The surface that this nanobody covered on its target, a DUF4440 domain-containing protein, was a hydrophobic patch formed by helices and strands, edged by arginines and polar loops. CDR3 lay across the patch, while CDR1, CDR2 and part of the framework met its edges.

Target sequence: MQAAVDGEMRLLDPEVRASPDRVLELLDPEFTEIGASGRWWDVESILTVTSGGSISPESPVKVSDMSGAVLAPGIVHLTYFADNQGRRVWRSSLWRSTETGWRLYFHQGTSAG

Starting nanobody: EVQLVESGGGLVQPGGSLRLSCAASGFNFDNLAGSWVRQAPGKGLEWVATIPFGGDETDYVDSVKGRFTISRDNAKKSLYLQMNSLRAEDTAVYYCAKDSHLFGLIDYRGQGTLVTVSS

The predicted pose of the binder on its target:
């Protein structure tokens, strides 16, 4: 439980997001996400667009209503509310334990408004 | 160095129109969603609109639907917000912002341009 929550918070941290290597440490090789438009993304496509020096550490993502469930040994489902510079989104993440640590397997956000 | 520079703000009467522009540099604009956010005096940030890099699936906060149109010109590395039928409650500093595709978070916003809607 706590390892998944800590990993999620790291992926929301601007310093971590600015480092492709640190992001890769937390993503499952099979990671996918579904964007608000219904389009899905994988690790390779995300790294292509998240690399290179784009930081706003003064405006961290505000997280509330974090809830977690252990669905099976080594599998955690997180849900939470996120406010990112006024964009408010309910988020859902699936984390799984691997030989190299806990990895984000799936993420999806749904606009709260 | 990432830069987003807004322009086009000003004083306008209710019912009027303004077109905001945002010039982007220092990153691969063509592969990222762009957003507008605003902050009214004494209020928190409010997300206004997002356009994905392909331009097709724009999204808006309910209060501006039908009045505002977000668009982009990838050749000019520019993002636009056409604001029609302006109301006093639209008065705010408007910020251009870039999103990433990992969680679609806004990673950077510009310095803003002031829009004042007043008689």

All structures and binding changes were computed by a predictive model, not measured in the lab. Numbering is sequential along each chain and follows no antibody scheme. Mutated residues are the binder's, and the residues they touched are the target's.

Variant 1 changed Leu32 to Val, Glu57 to Arg and Leu105 to Pro. Leu32 had rested on target Val49, Glu57 had grazed Ser37, and Leu105 had lain against Arg17, Val61 and Asn84. Our model estimated that the mutations greatly diminished binding. No reliable pose emerged, perhaps because proline distorted CDR3.

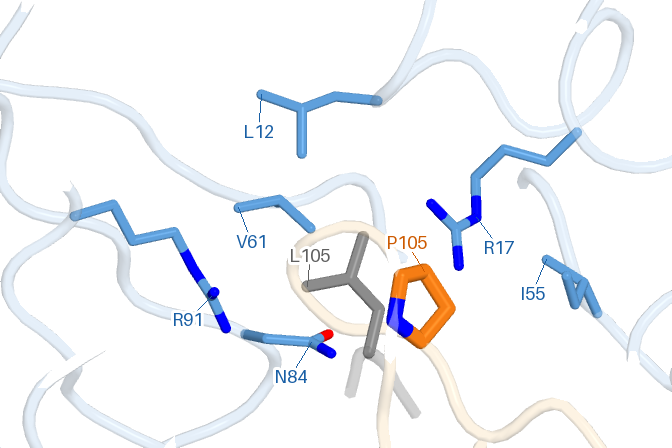
Leu105 to Pro, with the old side chain gray, the new one orange, and target residues including Arg17, Val61 and Asn84 blue. These views use one predicted model apiece and draw its polar contacts as dashes; some don't hold up in repeat predictions, and the text doesn't count them.

Variant 2 examined Phe53 to Trp, Lys98 to Ser and His101 to Phe. Phe53 had touched target Arg39 and Trp41, His101 had touched Trp41 and Val49, and Lys98 had no stable partner. Predicted binding was diminished. Trp53 hydrogen-bonded to Ser37 and Phe101 reached Glu33, Ser45 and Ile46, possibly crowding binder Leu102, which lost Ile46.

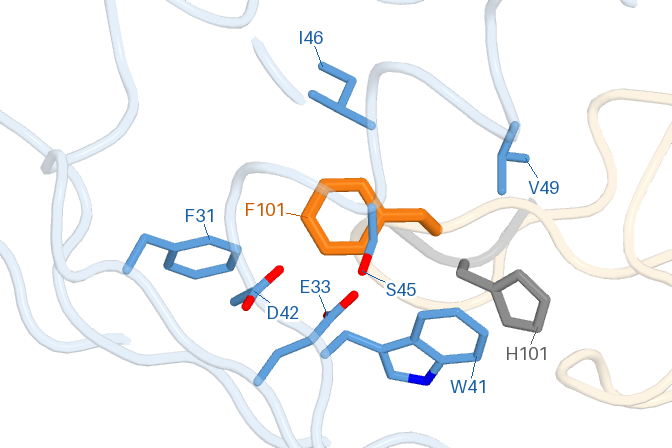
His101 to Phe beside target Trp41, Ile46 and Val49.

Variant 3 combined Leu102 to Thr, Leu105 to Tyr and Asp107 to Ser. Leu102 had nestled against target Val23, Phe31 and Ile46, Leu105 against Arg17 and Val61, and Asp107 had skimmed the Ile55 loop. The substitutions sharply reduced predicted affinity. No dependable pose was found, though losing two well-packed leucines was a plausible cause.

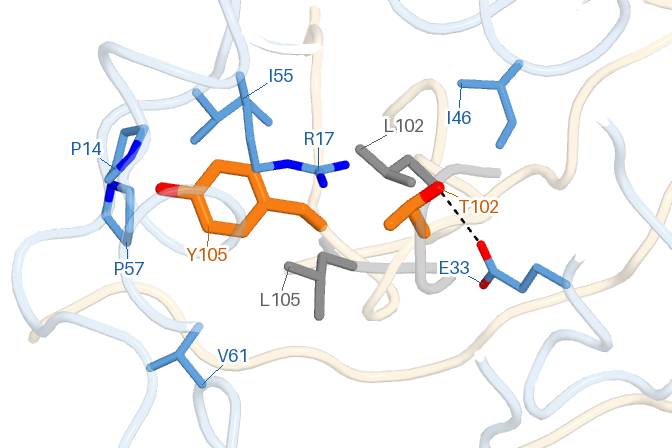
Leu105 to Tyr and Leu102 to Thr near target Arg17, Ile46 and Val61.

Variant 4 carried Thr50 to Gln, Ile106 to Tyr and Asp107 to Lys. Thr50 had hydrogen-bonded to target Arg87 and the Ile106 backbone to Asn84 and Gln85, while Asp107 made only glancing contact. Modelled binding deteriorated greatly. The binder could not be placed with confidence, leaving the cause open.

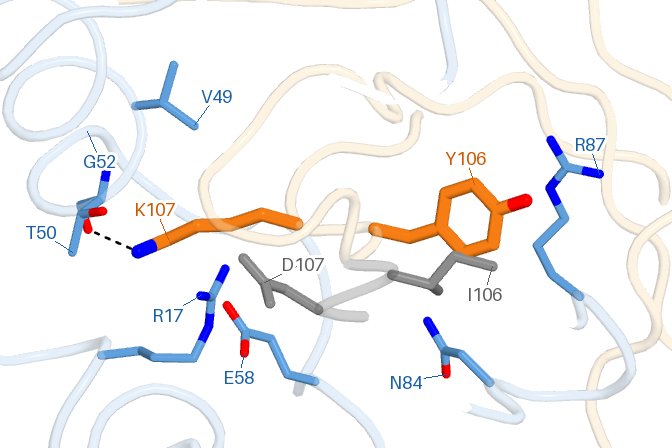
Asp107 to Lys and Ile106 to Tyr with target Arg17, Asn84 and Arg87.

Variant 5 changed Thr50 to Ile, Phe103 to Lys and Asp107 to Gln. Phe103, the most engaged of the three, had sat among target Leu11, Leu12, Leu104 and His107. This binder was predicted to engage the target far less tightly than the running best. Its pose was uncertain, but a charged lysine probably suited that greasy pocket poorly.

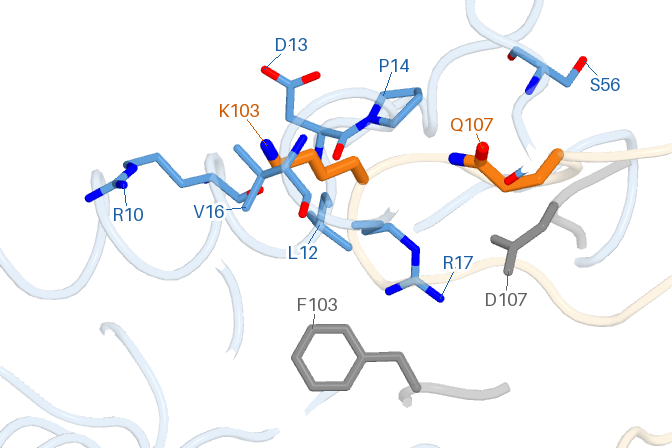
Phe103 to Lys and Asp107 to Gln, overlaid on the earlier pose, with target Leu12, Arg17 and Ser56.

Variant 6 introduced Glu57 to Tyr, Asp99 to Ile and Gly104 to Asp. Glu57 had brushed target Ser37, Asp99 had formed a salt bridge with Arg87, and Gly104 had no lasting contact. Our model estimated that the mutations boosted binding, and this became the running best. In a shifted pose, Tyr57 leaned on Arg39, and Asp104 hydrogen-bonded to the Ala36 backbone and, through its own backbone, to Arg87. These gains apparently outweighed the lost salt bridge.

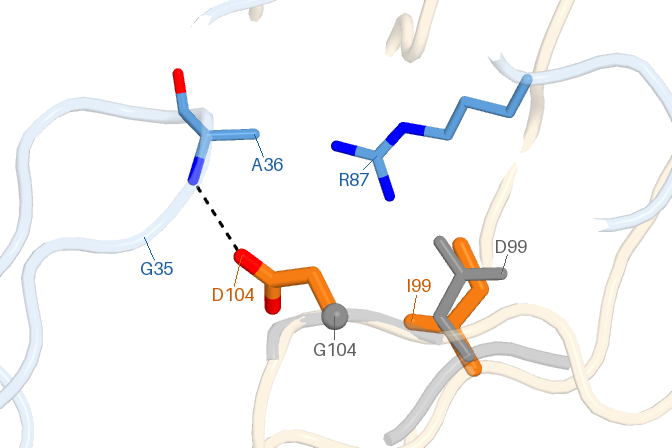
Gly104 to Asp and Asp99 to Ile beside target Gly35, Ala36 and Arg87.

Variant 7 examined Phe103 to Leu, Asp104 to Lys and Tyr108 to Ser. The old residues had met the target's Leu11 pocket, Ala36 and Ser56, respectively. Predicted binding was greatly diminished. No trustworthy pose remained, and one possible reason was that lysine cannot accept a hydrogen bond as the aspartate side chain can.

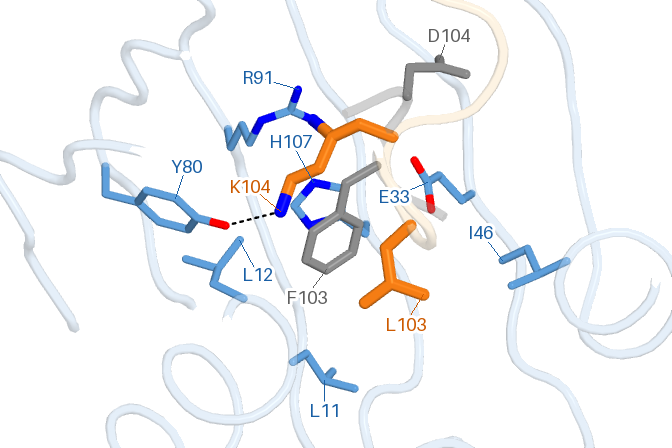
Phe103 to Leu and Asp104 to Lys near target Leu11, Arg91 and His107.

Variant 8 changed Asn28 to Thr, Gly34 to Met and Asp104 back to Gly. Only Asp104 had held the target steadily, at Ala36 and Arg87. The substitutions reduced predicted affinity. Gly104 kept the backbone bond to Arg87 but lost the bond to Ala36, suggesting that the aspartate side chain mattered.

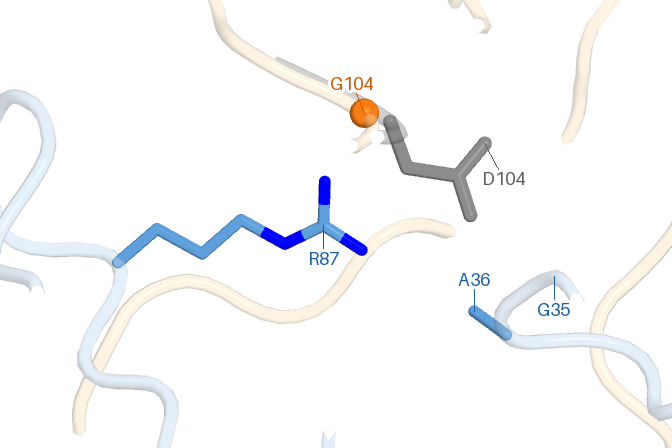
Asp104 to Gly beside target Gly35, Ala36 and Arg87.

Variant 9 combined Leu32 to Tyr, Ala33 to Asp and His101 to Pro. Leu32 had by then only grazed target Val49, Ala33 had no regular partner, and His101 had rested on Trp41 and Val49. Modelled binding improved, and all three mutations were carried forward. The pose shifted, with Tyr32 against Val49 and Asp33 in a salt bridge with Arg39. Pro101 touched Trp41, Ile46 and Thr50 and made a backbone hydrogen bond to Arg17, so its rigid ring may have held CDR3 in a fitting shape.

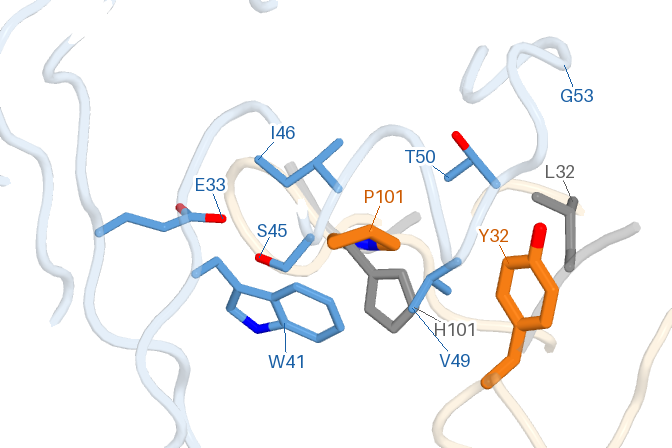
His101 to Pro and Leu32 to Tyr with target Trp41, Ile46, Val49 and Thr50.

Variant 10 carried Asp33 to Phe, Pro101 to Val and Leu102 to Asn. Asp33 had paired with target Arg39, Pro101 had bonded to Arg17, and Leu102 had contacted Phe31, Ile46 and Ile55. This binder was expected to hold far less tightly than the running best. Phe33 and Val101 touched Trp41 but lacked the arginine interactions. Asn102 hydrogen-bonded to Glu33, probably a poor exchange for hydrophobic contact with Phe31.

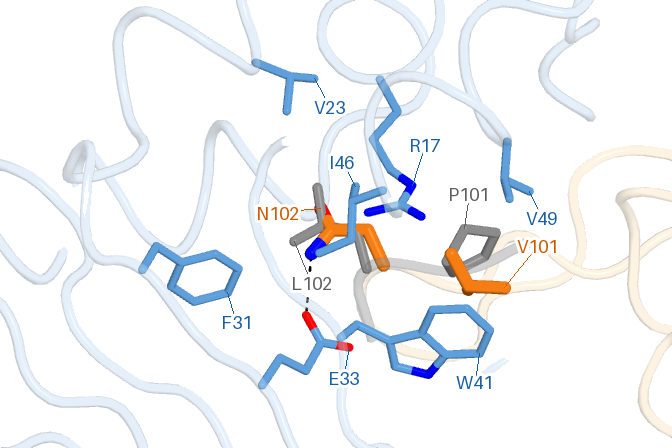
Leu102 to Asn and Pro101 to Val near target Phe31, Glu33 and Trp41.

Variant 11 changed Tyr57 to Gln, Asp104 to Leu and Leu105 to Asp. Tyr57 had skimmed target Ser37, Asp104 had bonded to Ala36 and Arg87, and Leu105 had covered Arg17, Val61 and Asn84. Our model estimated a large loss of binding. The pose moved and none of the new residues made firm contact, suggesting that the acidic and hydrophobic neighbors could not trade places.

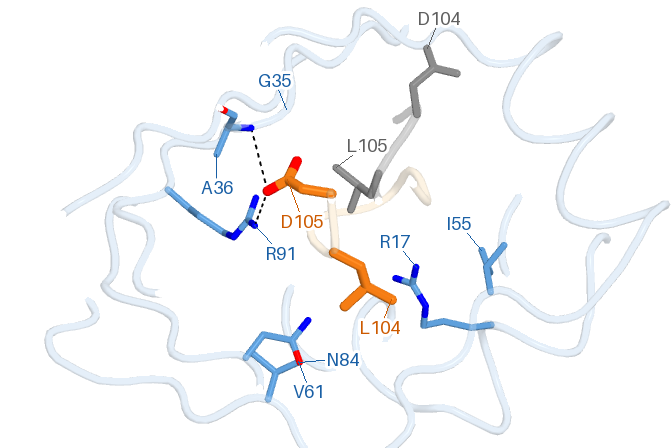
Leu105 to Asp and Asp104 to Leu, with the old binder overlaid on the new pose, near target Arg17, Ala36 and Val61.

Variant 12 examined Asn31 to Ser, Pro101 to Asn and Phe103 to Met. Asn31 had brushed target Val49, Pro101 had met Arg17, Trp41, Ile46 and Thr50, and Phe103 had filled its pocket. Predicted binding was diminished. Met103 retained Leu11, Leu12 and His107, whereas Asn101 kept only Trp41, so losing proline may have been the greater cost.

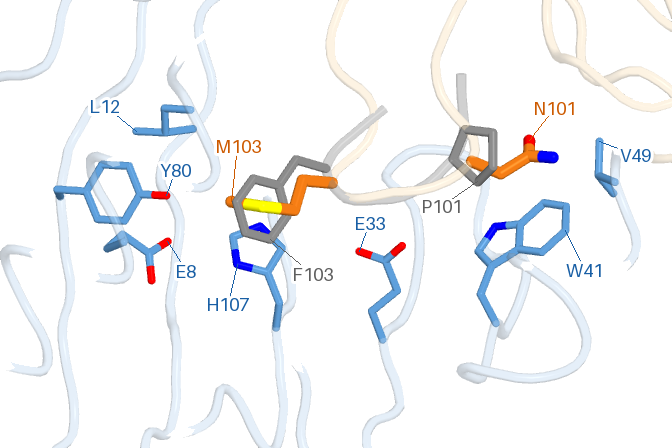
Phe103 to Met and Pro101 to Asn with target Leu12, Trp41 and His107.

Variant 13 introduced Pro52 to Tyr, Phe53 to Glu and Ser100 to Phe, at positions touching target Ser37, Arg39 and Ile55, respectively. The substitutions sharply reduced computed affinity. Glu53 formed a salt bridge with Arg39 and Phe100 added Ser54, while binder Leu102 lost Ile55 and binder Arg109 its bond to Gln85. These contacts did not explain so large a drop.

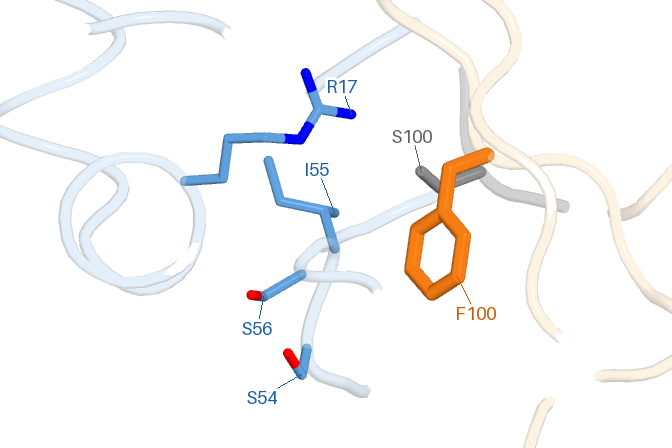
Ser100 to Phe beside target Arg17, Ser54 and Ile55.

Variant 14 combined Phe53 to Asp, Asp104 to Lys and Leu105 to His. Phe53 had lain on target Arg39, Asp104 had held Gly35 and Ala36, and Leu105 had spanned Arg17, Val61 and Asn84. Modelled binding deteriorated greatly. Asp53 bonded to Ser37 and Arg39, but Lys104 kept only its backbone bond to Arg87, and His105 only Arg17. The CDR3 losses probably dominated.

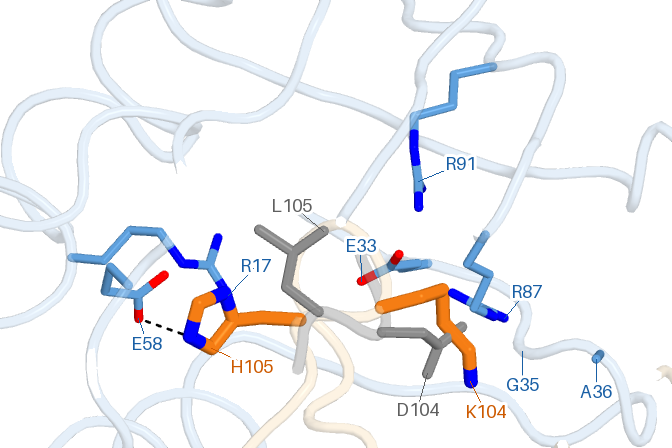
Leu105 to His and Asp104 to Lys near target Arg17, Ala36 and Arg87.

Variant 15 changed Thr50 to Gln, Phe103 to Trp and Asp104 to Trp. Thr50 had lightly touched target Arg87, Phe103 had occupied the Leu11 pocket, and Asp104 had bonded to Ala36 and Arg87. This binder was predicted to engage far less tightly than the running best. Gln50 hydrogen-bonded to Arg87 and Trp103 to His107. Trp104 spread over Ile34, Gly35 and Ala36 without either former hydrogen bond, which bulk apparently could not replace.

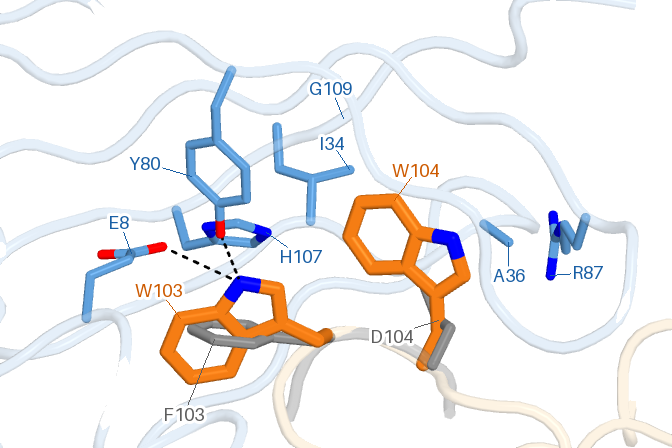
Phe103 to Trp and Asp104 to Trp with target Ile34, Ala36 and His107.

Variant 16 carried Gly34 to Met, Pro52 to Ser and Phe103 to Met. Gly34 had no stable partner, Pro52 had rested on target Ser37, and Phe103 had contacted Glu8, Leu11, Leu12, Leu104 and His107. Our model estimated that the mutations boosted binding, making this the running best. Met103 lost target Glu8 and Leu104 but kept its backbone bonds to Glu33 and Arg91. Binder Asn31 and Asp33 gained hydrogen bonds to Arg39 and Ser37, respectively, hinting that the loops had resettled. Met34 and Met103 had each appeared in a losing variant, so neither could take the credit alone.

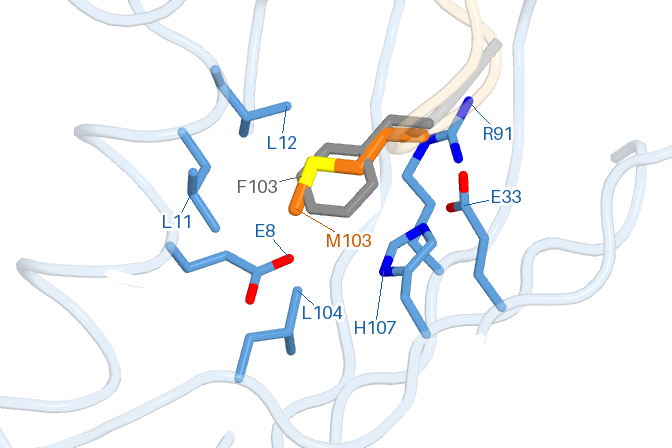
Phe103 to Met among target Leu11, Leu12 and His107.

Variant 17 examined Tyr57 to Ser, Pro101 to Asn and Leu102 to Phe. Tyr57 had covered target Ala36 and Ser37, Pro101 had bonded to Arg17, and Leu102 had touched Phe31 and bonded to Arg17 and Glu33. Predicted binding was greatly diminished. Phe102 reached more hydrophobic residues, including Val23 and Leu27, but lost the Glu33 bond. Asn101 lost Arg17 and Ser57 made no steady contact, so the extra packing probably could not compensate.

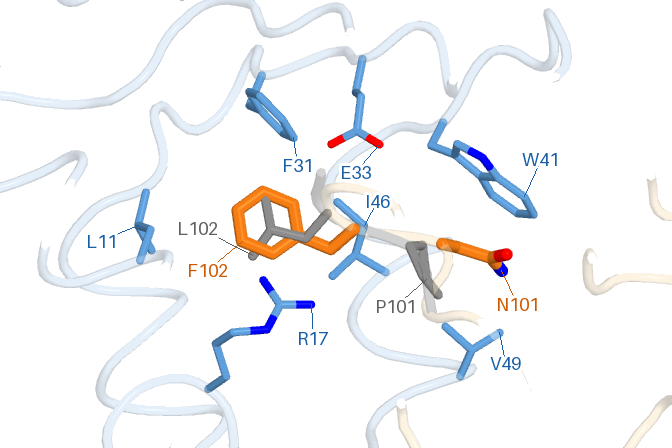
Leu102 to Phe and Pro101 to Asn near target Arg17, Phe31 and Glu33.

Variant 18 introduced Tyr57 to Leu, Ser100 to Arg and Asp104 to Pro. Tyr57 and Asp104 had both met target Ala36, and Ser100 had grazed Arg17. The substitutions sharply reduced predicted affinity. Arg100 paired with Glu58 and touched Thr50, perhaps displacing binder Pro101, which left Ile46 and Thr50. Pro104 lacked the bond to Ala36.

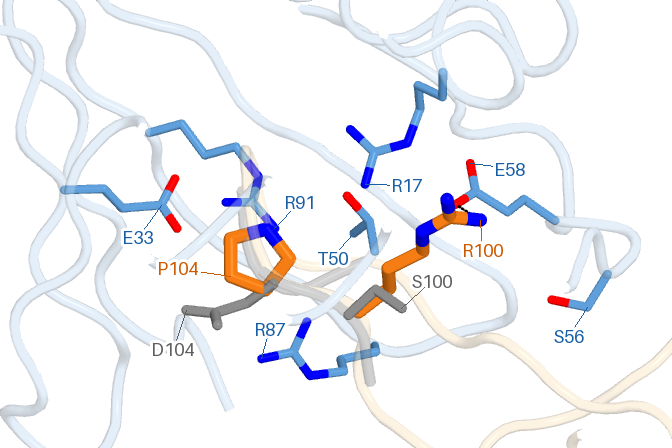
Asp104 to Pro and Ser100 to Arg with target Thr50, Glu58 and Arg87.

Variant 19 changed Ser52 to Phe, Tyr57 to Ala and Asp59 to Phe. Ser52 and Asp59 had brushed target Ser37 and Ser111, respectively, and Tyr57 had lain on Ala36 and Ser37. Modelled binding deteriorated greatly. Phe52 took over the tyrosine's partners, possibly crowding binder Asp33, which lost its bond to Ser37. Ala57 and Phe59 found no lasting contact.

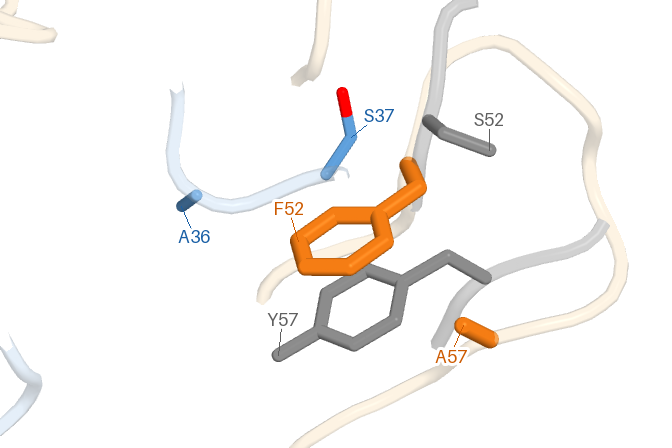
Ser52 to Phe and Tyr57 to Ala beside target Ala36 and Ser37.

The best design overall was variant 16, which also carried the mutations of variants 6 and 9. It was predicted to bind far better than the start, with a confidently modelled interface.

Final nanobody: EVQLVESGGGLVQPGGSLRLSCAASGFNFDNYDMSWVRQAPGKGLEWVATISFGGDYTDYVDSVKGRFTISRDNAKKSLYLQMNSLRAEDTAVYYCAKISPLMDLIDYRGQGTLVTVSS

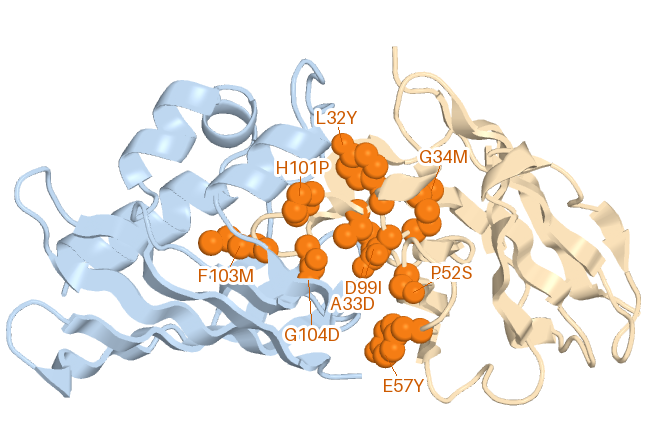
The final complex, with the target pale blue, the binder pale orange and side chains that differ from the start as orange spheres.

Because mutations always came in groups, preferences at single positions remained inferences. The predictions favored an interface carried by CDR3: rigid Pro101 on target Trp41 and Ile46, Leu102 on Phe31, Met or Phe at 103 in the Leu11 pocket, Asp104 bonded to the Ala36 backbone, and Leu105 against Arg17 and Val61. Around this core they favored binder Tyr32 on target Val49, Asp33 near Ser37 and Arg39, a small residue at 52, and Tyr57 over Ala36, with the framework along the Gln85 loop. They disfavored polar or aromatic replacements for the two leucines, lysine at 103 or 104, and added bulk or salt bridges that came at the cost of CDR3's existing packing and hydrogen bonds.